# Editing a minibinder against a pentapeptide repeat protein

The target is a pentapeptide repeat-containing protein, or possibly one domain of it. Its binding site spans neighboring strands and loops, where charged side chains surround a patch of small residues, a methionine and a tyrosine.

Target sequence: MATRTFGHVTVTTPDLDEPGLYLSTVDTLDSPRGALQDFTFGDADLRALGLADTQLVTGRITGLRSKRVEFEALNLHGVEITGSDLGAVRWNESKLTRTLLRDCKLMGAALDGLVLDDVLFEGCKFDYATFEKVRATGPVAFAGCTFTEATFTDCDLSDVVFSECTFRLTEFGTGRYRDTDLRGNDLSTIRGVSNLSKIRIGHVQQSDIAQALVNELDMTLGDD

Starting binder, a helical design of 63 residues: MNKEEKKIKKKAAQFLFQFYKEAKDDGISDESVKEKFRKYRKDLKSSEELEEIIFNAVKPYYD

The two are predicted to dock like this:
């Protein structure tokens, strides 16, 4: 069992190198039975990848590149996805458990209705992505990720940790943010501060929040 | 930028990320990408200024 700790959150990630575990190389993720277990898949450059009603359990996906990617009702348990290009993915109604995405491109992704439990996103680019109705039901961390002009709408990000992330013009829309941990991040350009009830920030970030509010409310500053 | 313009910008950026990704290895020029984006922009009724802003924001990811 592998764990990673960020702030007050400990995430259980895939342990794919444990003794006795054997992963079989597969040529495709699209199984006729809708399920794959104990697999490795990688270094693929696809025209399209569509997975629907699919369960992937205990697997390693490395260097996946696809020009078109669509996931619907894709359930991941114990899966590691690394170095993969998932840009502009449409990812709907899926559950990720004990899952790691590392160094993945998710620019322009449309993430809708995801349920996350023990998920780590590390070094991922979510620039211009939309997170809609994404819910953290267990430990979740985003570490070293970018969210330039990304938007969160109707999400439940309670207890989620964002560590060493970039939030340039990121919009935090309507949603739940109880104990969402944003400590250590530059928050000076975010939008939607009025929605961020009960978040966790450090003392020095109060100036970031003030700057974000001044920008969003278009205040006139001056002593005259 | 108003709420409607932000929504248009986001949809247009997502379209461009998808289209650039599909075109990357096929040798399609930046001008062909812009032309396809102009067609999509008309369906969204976005301005020409917004089109250029979005294109310049997305293109560096594929340079």
């Amino acid at each position: 069992m592998a764990t990673r700790t960020f702030g007050h959150v400990t995430v259980t990630t895939p342990d794919l190198d444990e003794p006795g575990l054997y992963l079989s190389t597969v040529d495709t993720l699209d199984s006729p039975r809708g399920a794959l277990q104990d697999f490795t898949f990688g270094d693929a450059d696809l025209r399209a990848l569509g997975l629907a009603d699919t369960q992937l359990v205990t697997g390693r996906i490395t260097g996946l590149r696809s020009k078109r990617v669509e996931f619907e009702a894709l359930n991941l348990h114990g899966v590691e996805i690394t170095g993969s290009d998932l840009g502009a993915v449409r990812w709907n109604e899926s559950k990720l458990t004990r899952t790691l995405l590392r160094d993945c491109k998710l620019m322009g992704a449309a993430l809708d209705g995801l349920v996350l439990d023990d998920v780590l996103f590390e070094g991922c680019k979510f620039d211009y992505a939309t997170f809609e109705k994404v819910r953290a039901t267990g430990p979740v961390a985003f570490a070293g990720c970018t969210f330039t002009e990304a938007t969160f709408t109707d999400c439940d990000l309670s207890d989620v940790v964002f560590s060493e992330c970039t939030f340039r013009l990121t919009e935090f829309g309507t949603g739940r943010y109880r104990d969402t941990d944003l400590r250590g991040n530059d928050l000076s350009t975010i939008r939607g501060v009025s929605n961020l009830s009960k978040i966790r920030i450090g003392h020095v970030q109060q100036s970031d929040i003030a700057q974000a509010l001044v920008n969003e409310l278009d205040m006139t500053l001056g002593d005259d | 930028m108003n709420k409607e313009e932000k929504k248009i910008k986001k949809k247009a950026a997502q379209f461009l990320f998808q289209f650039y990704k599909e075109a990357k290895d096929d040798g399609i020029s930046d001008e062909s990408v812009k032309e396809k984006f102009r067609k999509y922009r008309k369906d969204l009724k976005s301005s020409e200024e917004l089109e250029e802003i979005i294109f310049n924001a997305v293109k560096p990811y594929y340079d």

All structures and outcomes here were computed, and none was confirmed by experiment. Each round edited the working design, meaning the best one so far.

## Round 1: Gln18 to Asn and Lys21 to Ile

On the binder's first helix, Gln18 hydrogen-bonded to the backbone of target Lys67 and touched Ala88. Binder Lys21 bonded to the target backbone at Ser66, Asp85 and Gly87, and formed a salt bridge with Asp85.

This variant, set against the working design, was a weaker predicted binder and was dropped. It could not be placed reliably on the target. Shortening one side chain and removing the other's amine may have broken those bonds, though neither edit was tested alone.

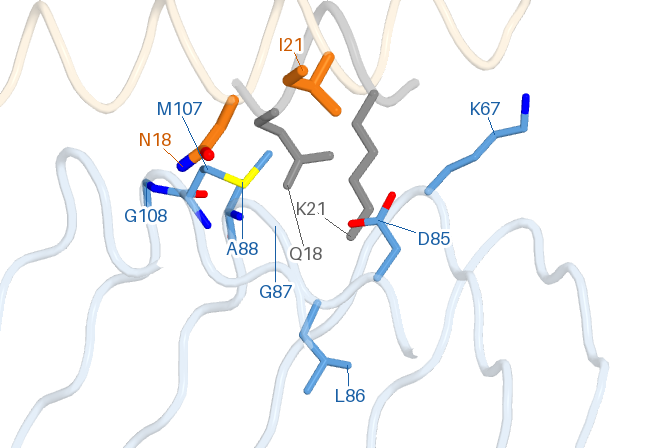
Gln18 to Asn and Lys21 to Ile laid onto the earlier pose, with old side chains gray, new ones orange, and target residues, including Lys67, Asp85 and Ala88, blue. Only one of the repeated predictions is pictured each time, with dashes for its possible hydrogen bonds; a bond that most other predictions lack is treated as absent in the text.

## Round 2: Tyr61 to Trp

Tyr61, on the binder's third helix, lay against target Met107, Asp127 and Tyr128 and hydrogen-bonded to Asp127.

The predicted effect was unfavorable, so tyrosine stayed. No dependable binding arrangement emerged, but tryptophan is bulkier and lacks the hydroxyl that probably suited Asp127.

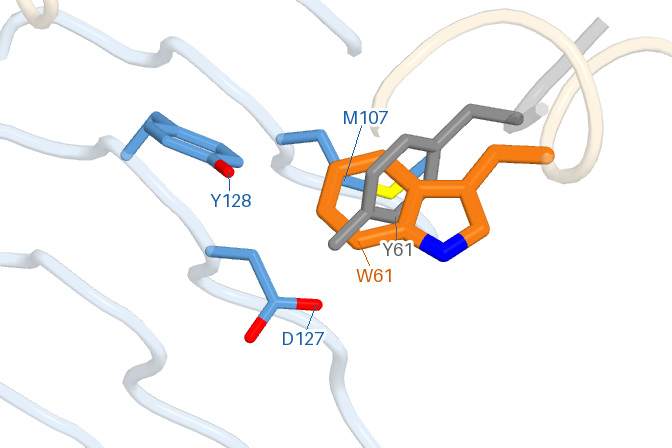
Tyr61 to Trp beside target Met107, Asp127 and Tyr128.

## Round 3: Ala13 to Met

Ala13, on the binder's first helix, touched target Tyr128.

The Met13 form was predicted to grip about as tightly and was not kept. Methionine met the same tyrosine, while binder Gln14 lost its bond to the backbone of target Ala109. The extra length apparently found no new partner.

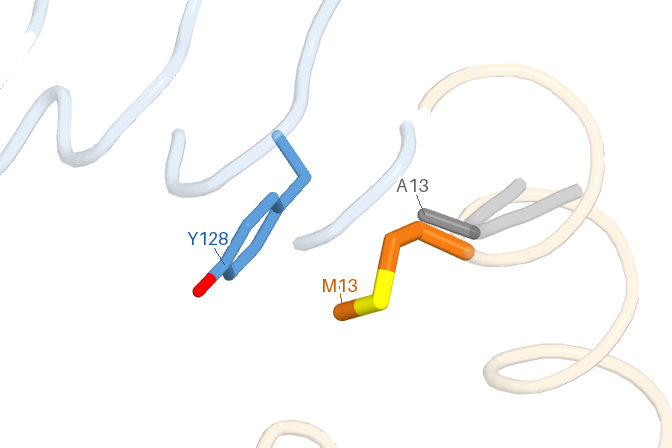
Ala13 to Met beside target Tyr128.

## Round 4: Phe17 to Lys and Asp25 to Val

On the binder's first helix, Phe17 covered target Met107, Gly108 and Tyr128. Binder Asp25 sat near another negative charge, target Asp45.

Under these edits, predicted binding was worse, and both were discarded. The variant's placement was uncertain. Putting a charge on a largely nonpolar patch is a plausible cause, although the valine may have contributed.

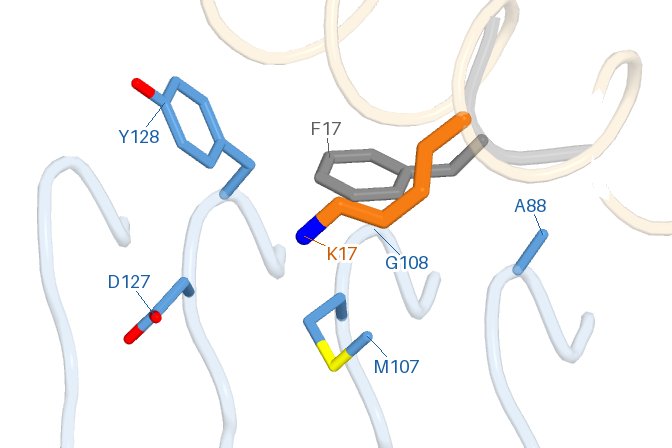
Phe17 to Lys laid onto the earlier pose, near target Met107, Gly108 and Tyr128.

## Round 5: Lys10 to Asp and Phe17 to Tyr

Lys10, on the binder's first helix, rested against target Thr130 and Thr151 and hydrogen-bonded to the latter. Binder Phe17 still covered the patch around target Gly108.

With the binder modified this way, its predicted affinity fell, and neither edit was kept. There was no trustworthy pose to inspect. Tyrosine may have buried an unpartnered hydroxyl, or aspartate may have been unwelcome near the site's acidic residues.

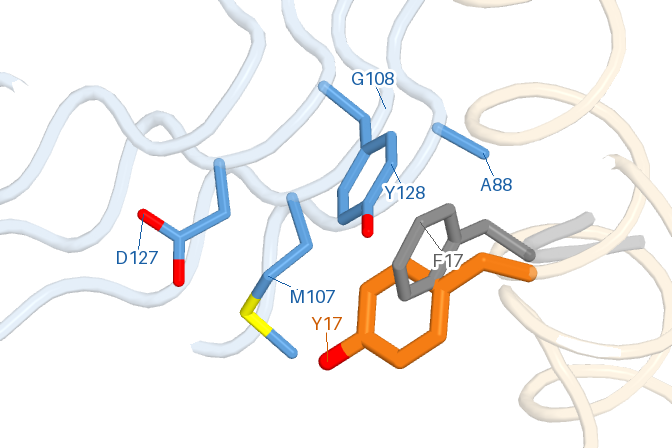
Phe17 to Tyr laid onto the earlier pose, near target Met107, Gly108 and Tyr128.

## Round 6: Lys24 to Asp and Asp25 to Ser

Lys24, on the binder's first helix, had no lasting target contact, while its neighbor Asp25 faced target Asp45.

The pair left predicted affinity roughly unchanged and was not adopted. Neither new residue held on to the target, and binder Gln14 lost its bond to target Ala109. Removing the charge repulsion seemed insufficient, unless the edit at position 24 masked a benefit.

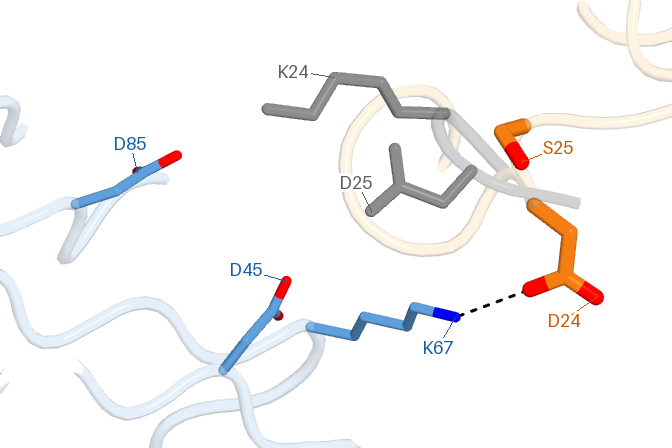
Lys24 to Asp and Asp25 to Ser with target Asp45, Lys67 and Asp85.

## Round 7: Asp25 to Met

This time binder Asp25, still close to the like charge of target Asp45, was changed alone.

Compared with the working design, the variant was a stronger predicted binder and replaced it. Met25 nestled against target Asp45, Arg65, Ser66 and Lys67. A long, neutral side chain probably helped by adding packing as well as relieving repulsion. Elsewhere, binder Tyr62 reached target Met107, while some contacts lapsed, including the salt bridge from binder Lys21.

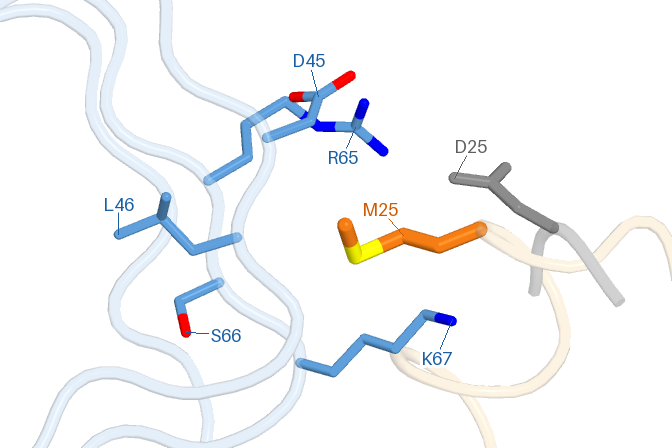
Asp25 to Met among target Asp45, Arg65, Ser66 and Lys67.

## Round 8: Lys9 to Tyr and Lys10 to Met

On the binder's first helix, Lys9 formed a salt bridge with target Glu149. Binder Lys10 touched target Thr130 and bonded to Thr151.

The computed effect was favorable, and both edits were carried forward. Tyr9 hydrogen-bonded to target Glu149, and both new side chains leaned on target Tyr128. Binder Lys6 gained a salt bridge to target Glu171, while binder Gln14 and Lys21 recovered their links to target Ala109 and Asp85, respectively. Covering Tyr128 may explain the gain, but the credit cannot be divided between the edits.

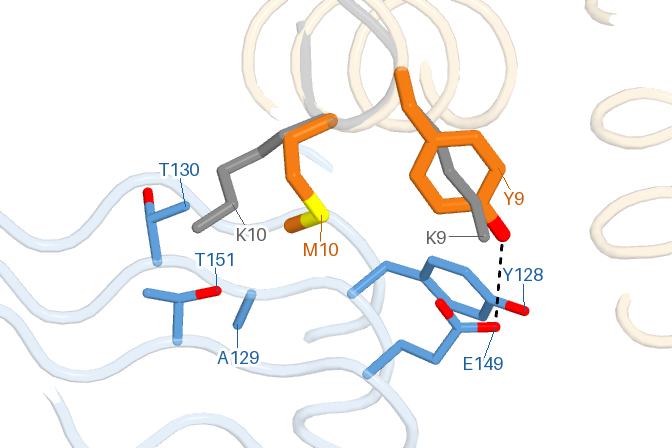
Lys9 to Tyr and Lys10 to Met with target Tyr128, Thr130, Glu149 and Thr151.

## Round 9: Ala57 to Lys

Ala57, on the binder's third helix, only grazed target Tyr128.

The Lys57 form was predicted to grip more tightly and became the working design. Lysine lay along target Tyr128 and formed a salt bridge with Glu149. It likely suited this spot because its hydrocarbon stem can cover a ring while its charged tip reaches an acid.

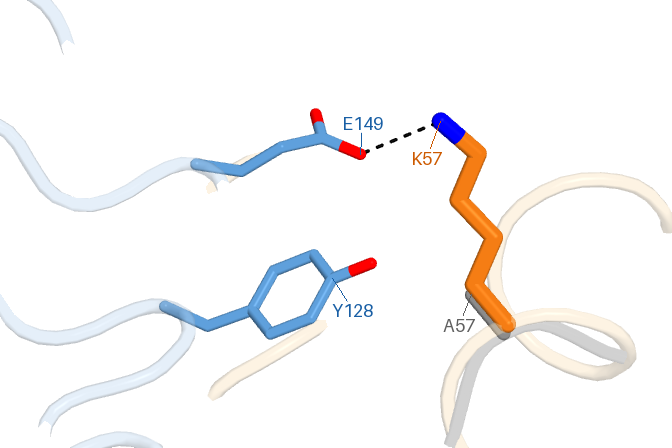
Ala57 to Lys beside target Tyr128 and Glu149.

## Round 10: Tyr20 to Phe

Tyr20, on the binder's first helix, made no consistent contact with the target.

Under this edit, modelled binding was better, and phenylalanine was kept. It had no regular target partner either, so the contacts do not explain the gain. Losing the hydroxyl might have helped the binder's own packing.

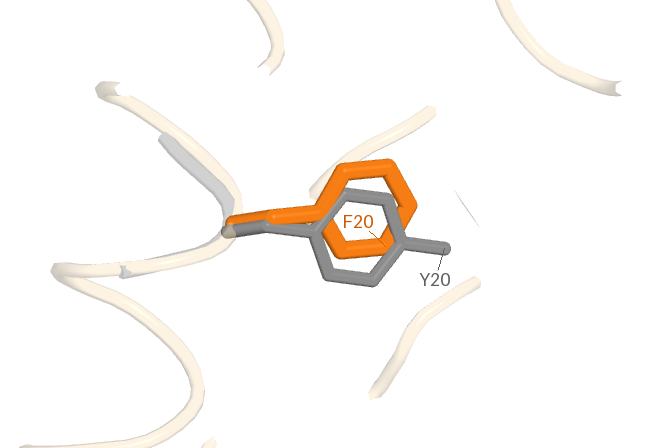
Tyr20 to Phe, with no target residue close enough to draw.

## Round 11: Lys57 to Trp

Binder Lys57 entered this round paired with target Glu149.

With tryptophan in its place, predicted affinity fell sharply, so lysine remained. Trp57 touched target Tyr128 but could not form the salt bridge, and binder Gln14 lost its bond to target Ala109. Added contacts from binder Tyr61 and Tyr62 did not compensate, suggesting that charge pairing mattered more here than bulk.

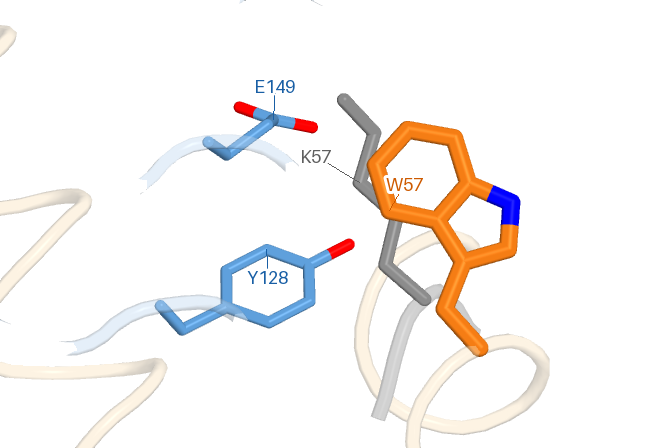
Lys57 to Trp beside target Tyr128 and Glu149.

## Round 12: Tyr61 to Leu

Binder Tyr61 spanned target Met107, Asp127 and Tyr128, with its hydrogen bond to Asp127 intact.

The edit severely compromised predicted affinity and was rejected. Leucine touched target Asp127, Tyr128 and Thr148 but gave up Met107 and the hydrogen bond. Binder Gln14 and Phe17 also lost contacts. Together with round 2, this suggested that the position depended on tyrosine's combination of shape and hydroxyl.

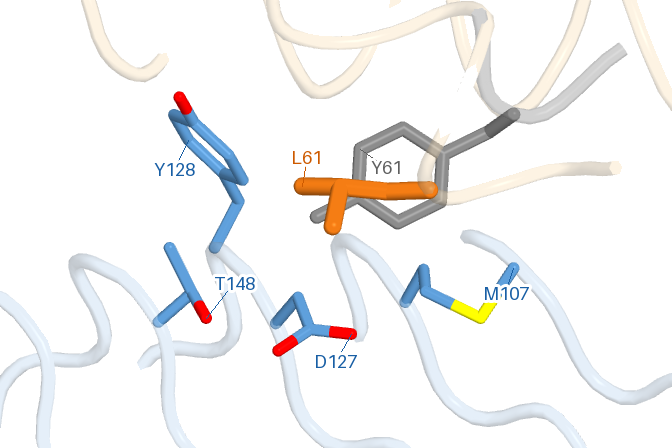
Tyr61 to Leu among target Met107, Asp127, Tyr128 and Thr148.

## Round 13: Gln18 to Asp and Tyr62 to Leu

Binder Gln18 bonded to the backbone of target Lys67 and touched Ala88. Tyr62, on the binder's third helix, just brushed target Met107.

Next to the working design, this variant was a far weaker predicted binder and was set aside. Asp18 still touched Ala88 but lost the backbone bond, and Leu62 found no stable partner. Aspartate is shorter than glutamine and lacks its donor group, which may explain the loss, although the edits were not separated.

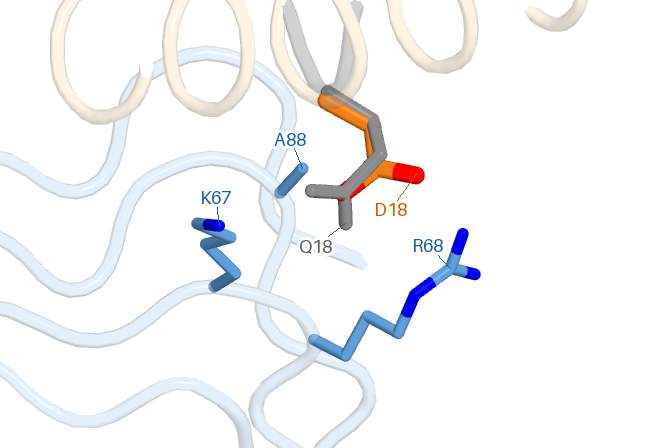
Gln18 to Asp beside target Lys67, Arg68 and Ala88.

## Round 14: Met25 to Phe and Ser32 to Asp

Binder Met25 lay against target Asp45, Arg65, Ser66 and Lys67. Ser32, on the binder's second helix, had no persistent target contact.

The pair had essentially no predicted effect, and the working design stood. Phe25 kept those partners except Asp45, while Asp32 gained none. A ring apparently covered this surface about as well as methionine.

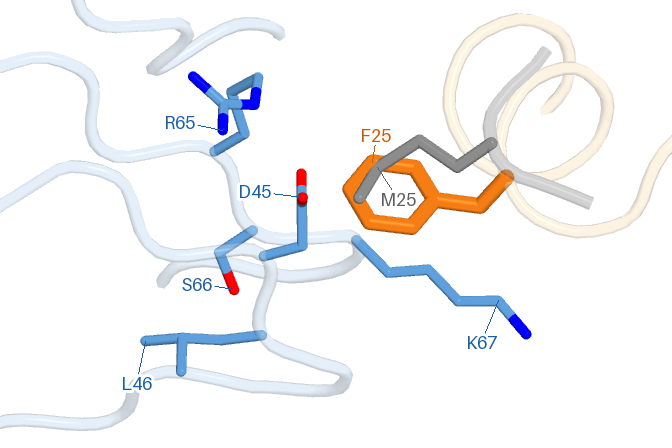
Met25 to Phe with target Asp45, Arg65, Ser66 and Lys67.

## Round 15: Glu52 to Lys

Glu52, on the binder's third helix, did not regularly touch the target.

The Lys52 form was expected to grip about as tightly and was not retained. Lysine found no partner either, which probably explains why reversing the charge mattered so little.

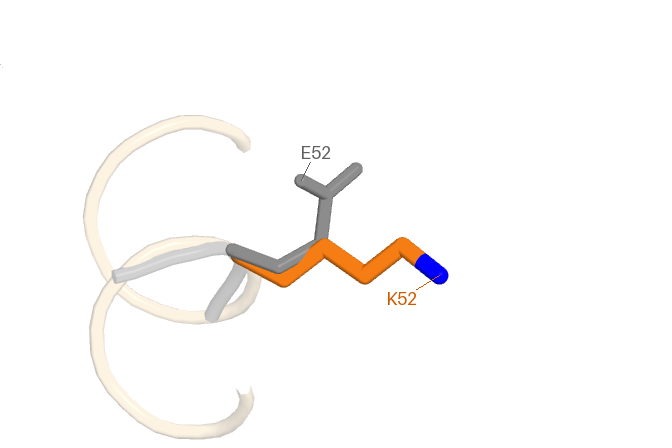
Glu52 to Lys, with no target residue near enough to show.

## Round 16: Met25 to His

Binder Met25 still rested on target Asp45 and the stretch from Arg65 to Lys67.

Under this edit, computed binding was largely unaffected, and methionine stayed. His25 hydrogen-bonded to target Asp45 and touched Lys67, while binder Lys21 gained a backbone bond and a salt bridge with target Asp85. These polar contacts may have offset the reduced packing.

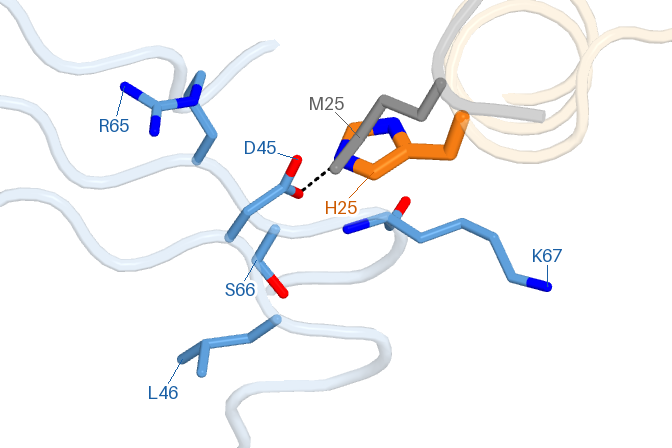
Met25 to His with target Asp45, Arg65, Ser66 and Lys67.

## Round 17: Glu22 to Gln

Glu22, on the binder's first helix, touched target Lys67 and formed a salt bridge with Arg68.

With glutamine substituted, predicted affinity held about steady, and the edit was left out. Gln22 kept the Lys67 contact without the salt bridge, and binder Ile54 reached target Tyr128. The charge pair seemingly contributed little, as is common for salt bridges exposed to water.

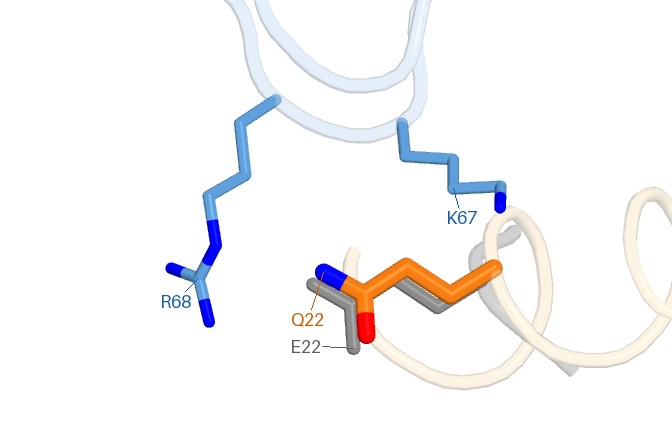
Glu22 to Gln beside target Lys67 and Arg68.

## Round 18: Phe19 to Leu and Tyr40 to Asn

Neither Phe19, on the binder's first helix, nor Tyr40, on its second, had a lasting target contact.

The pair boosted predicted affinity and was kept. The new residues did not engage the target either, but binder Gln14 gained a bond to the backbone of target Tyr128, and binder Lys21 gained a backbone bond and a salt bridge with target Asp85. Binder Ala13 lost touch with Tyr128. The helices may have settled differently, though neither edit can be singled out.

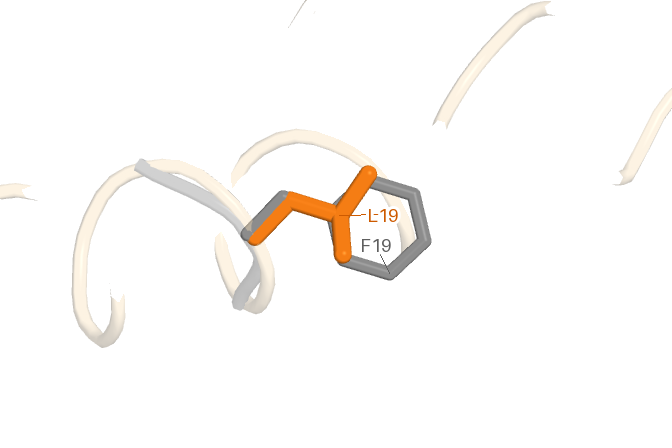
Phe19 to Leu, with no target residue close enough to draw.

## The resulting design

The best design came from round 18 and was predicted to bind far better than the start. It carried Lys9 to Tyr, Lys10 to Met, Phe19 to Leu, Tyr20 to Phe, Asp25 to Met, Tyr40 to Asn and Ala57 to Lys, and its interface was modelled with confidence.

Final sequence: MNKEEKKIYMKAAQFLFQLFKEAKMDGISDESVKEKFRKNRKDLKSSEELEEIIFNKVKPYYD

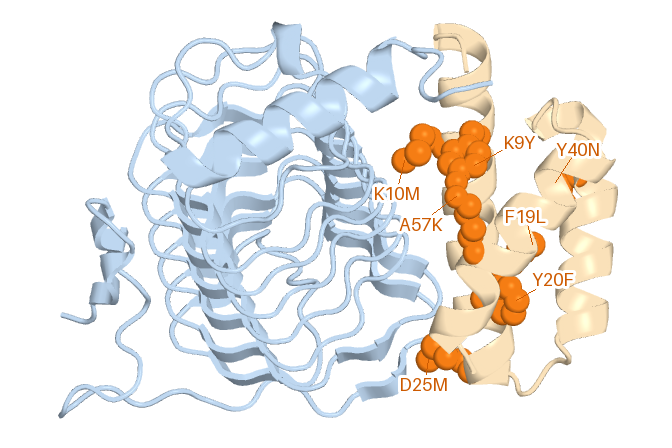
The whole final complex, with the target pale blue, the binder pale orange and side chains that differ from the start as orange spheres.

## What this target wants from a binder

The predictions favor a binder whose first and third helices surround target Met107, Gly108 and Tyr128. On the binder, that means a nonpolar ring at position 17, tyrosine at 61 to bond with target Asp127, and lysine at 57 to pair with target Glu149. Binder Tyr9 and Met10 are favored as a pair.

The favored interface also reaches the target's backbone through binder Gln14, Gln18 and Lys21, all long hydrogen-bond donors. Gln14 was never edited, and the evidence for positions 17, 18 and 21 came from paired edits. At binder position 25, the predictions prefer a sizable neutral side chain, with methionine, phenylalanine and histidine faring similarly. Positions without direct contact, such as 20, can matter too.

The predictions argue against placing an acid beside target Asp45, swapping binder Lys57 for tryptophan, or replacing binder Tyr61 with leucine or tryptophan. More tentatively, they disfavor adding polarity at position 17 or shortening the donors at 18 and 21.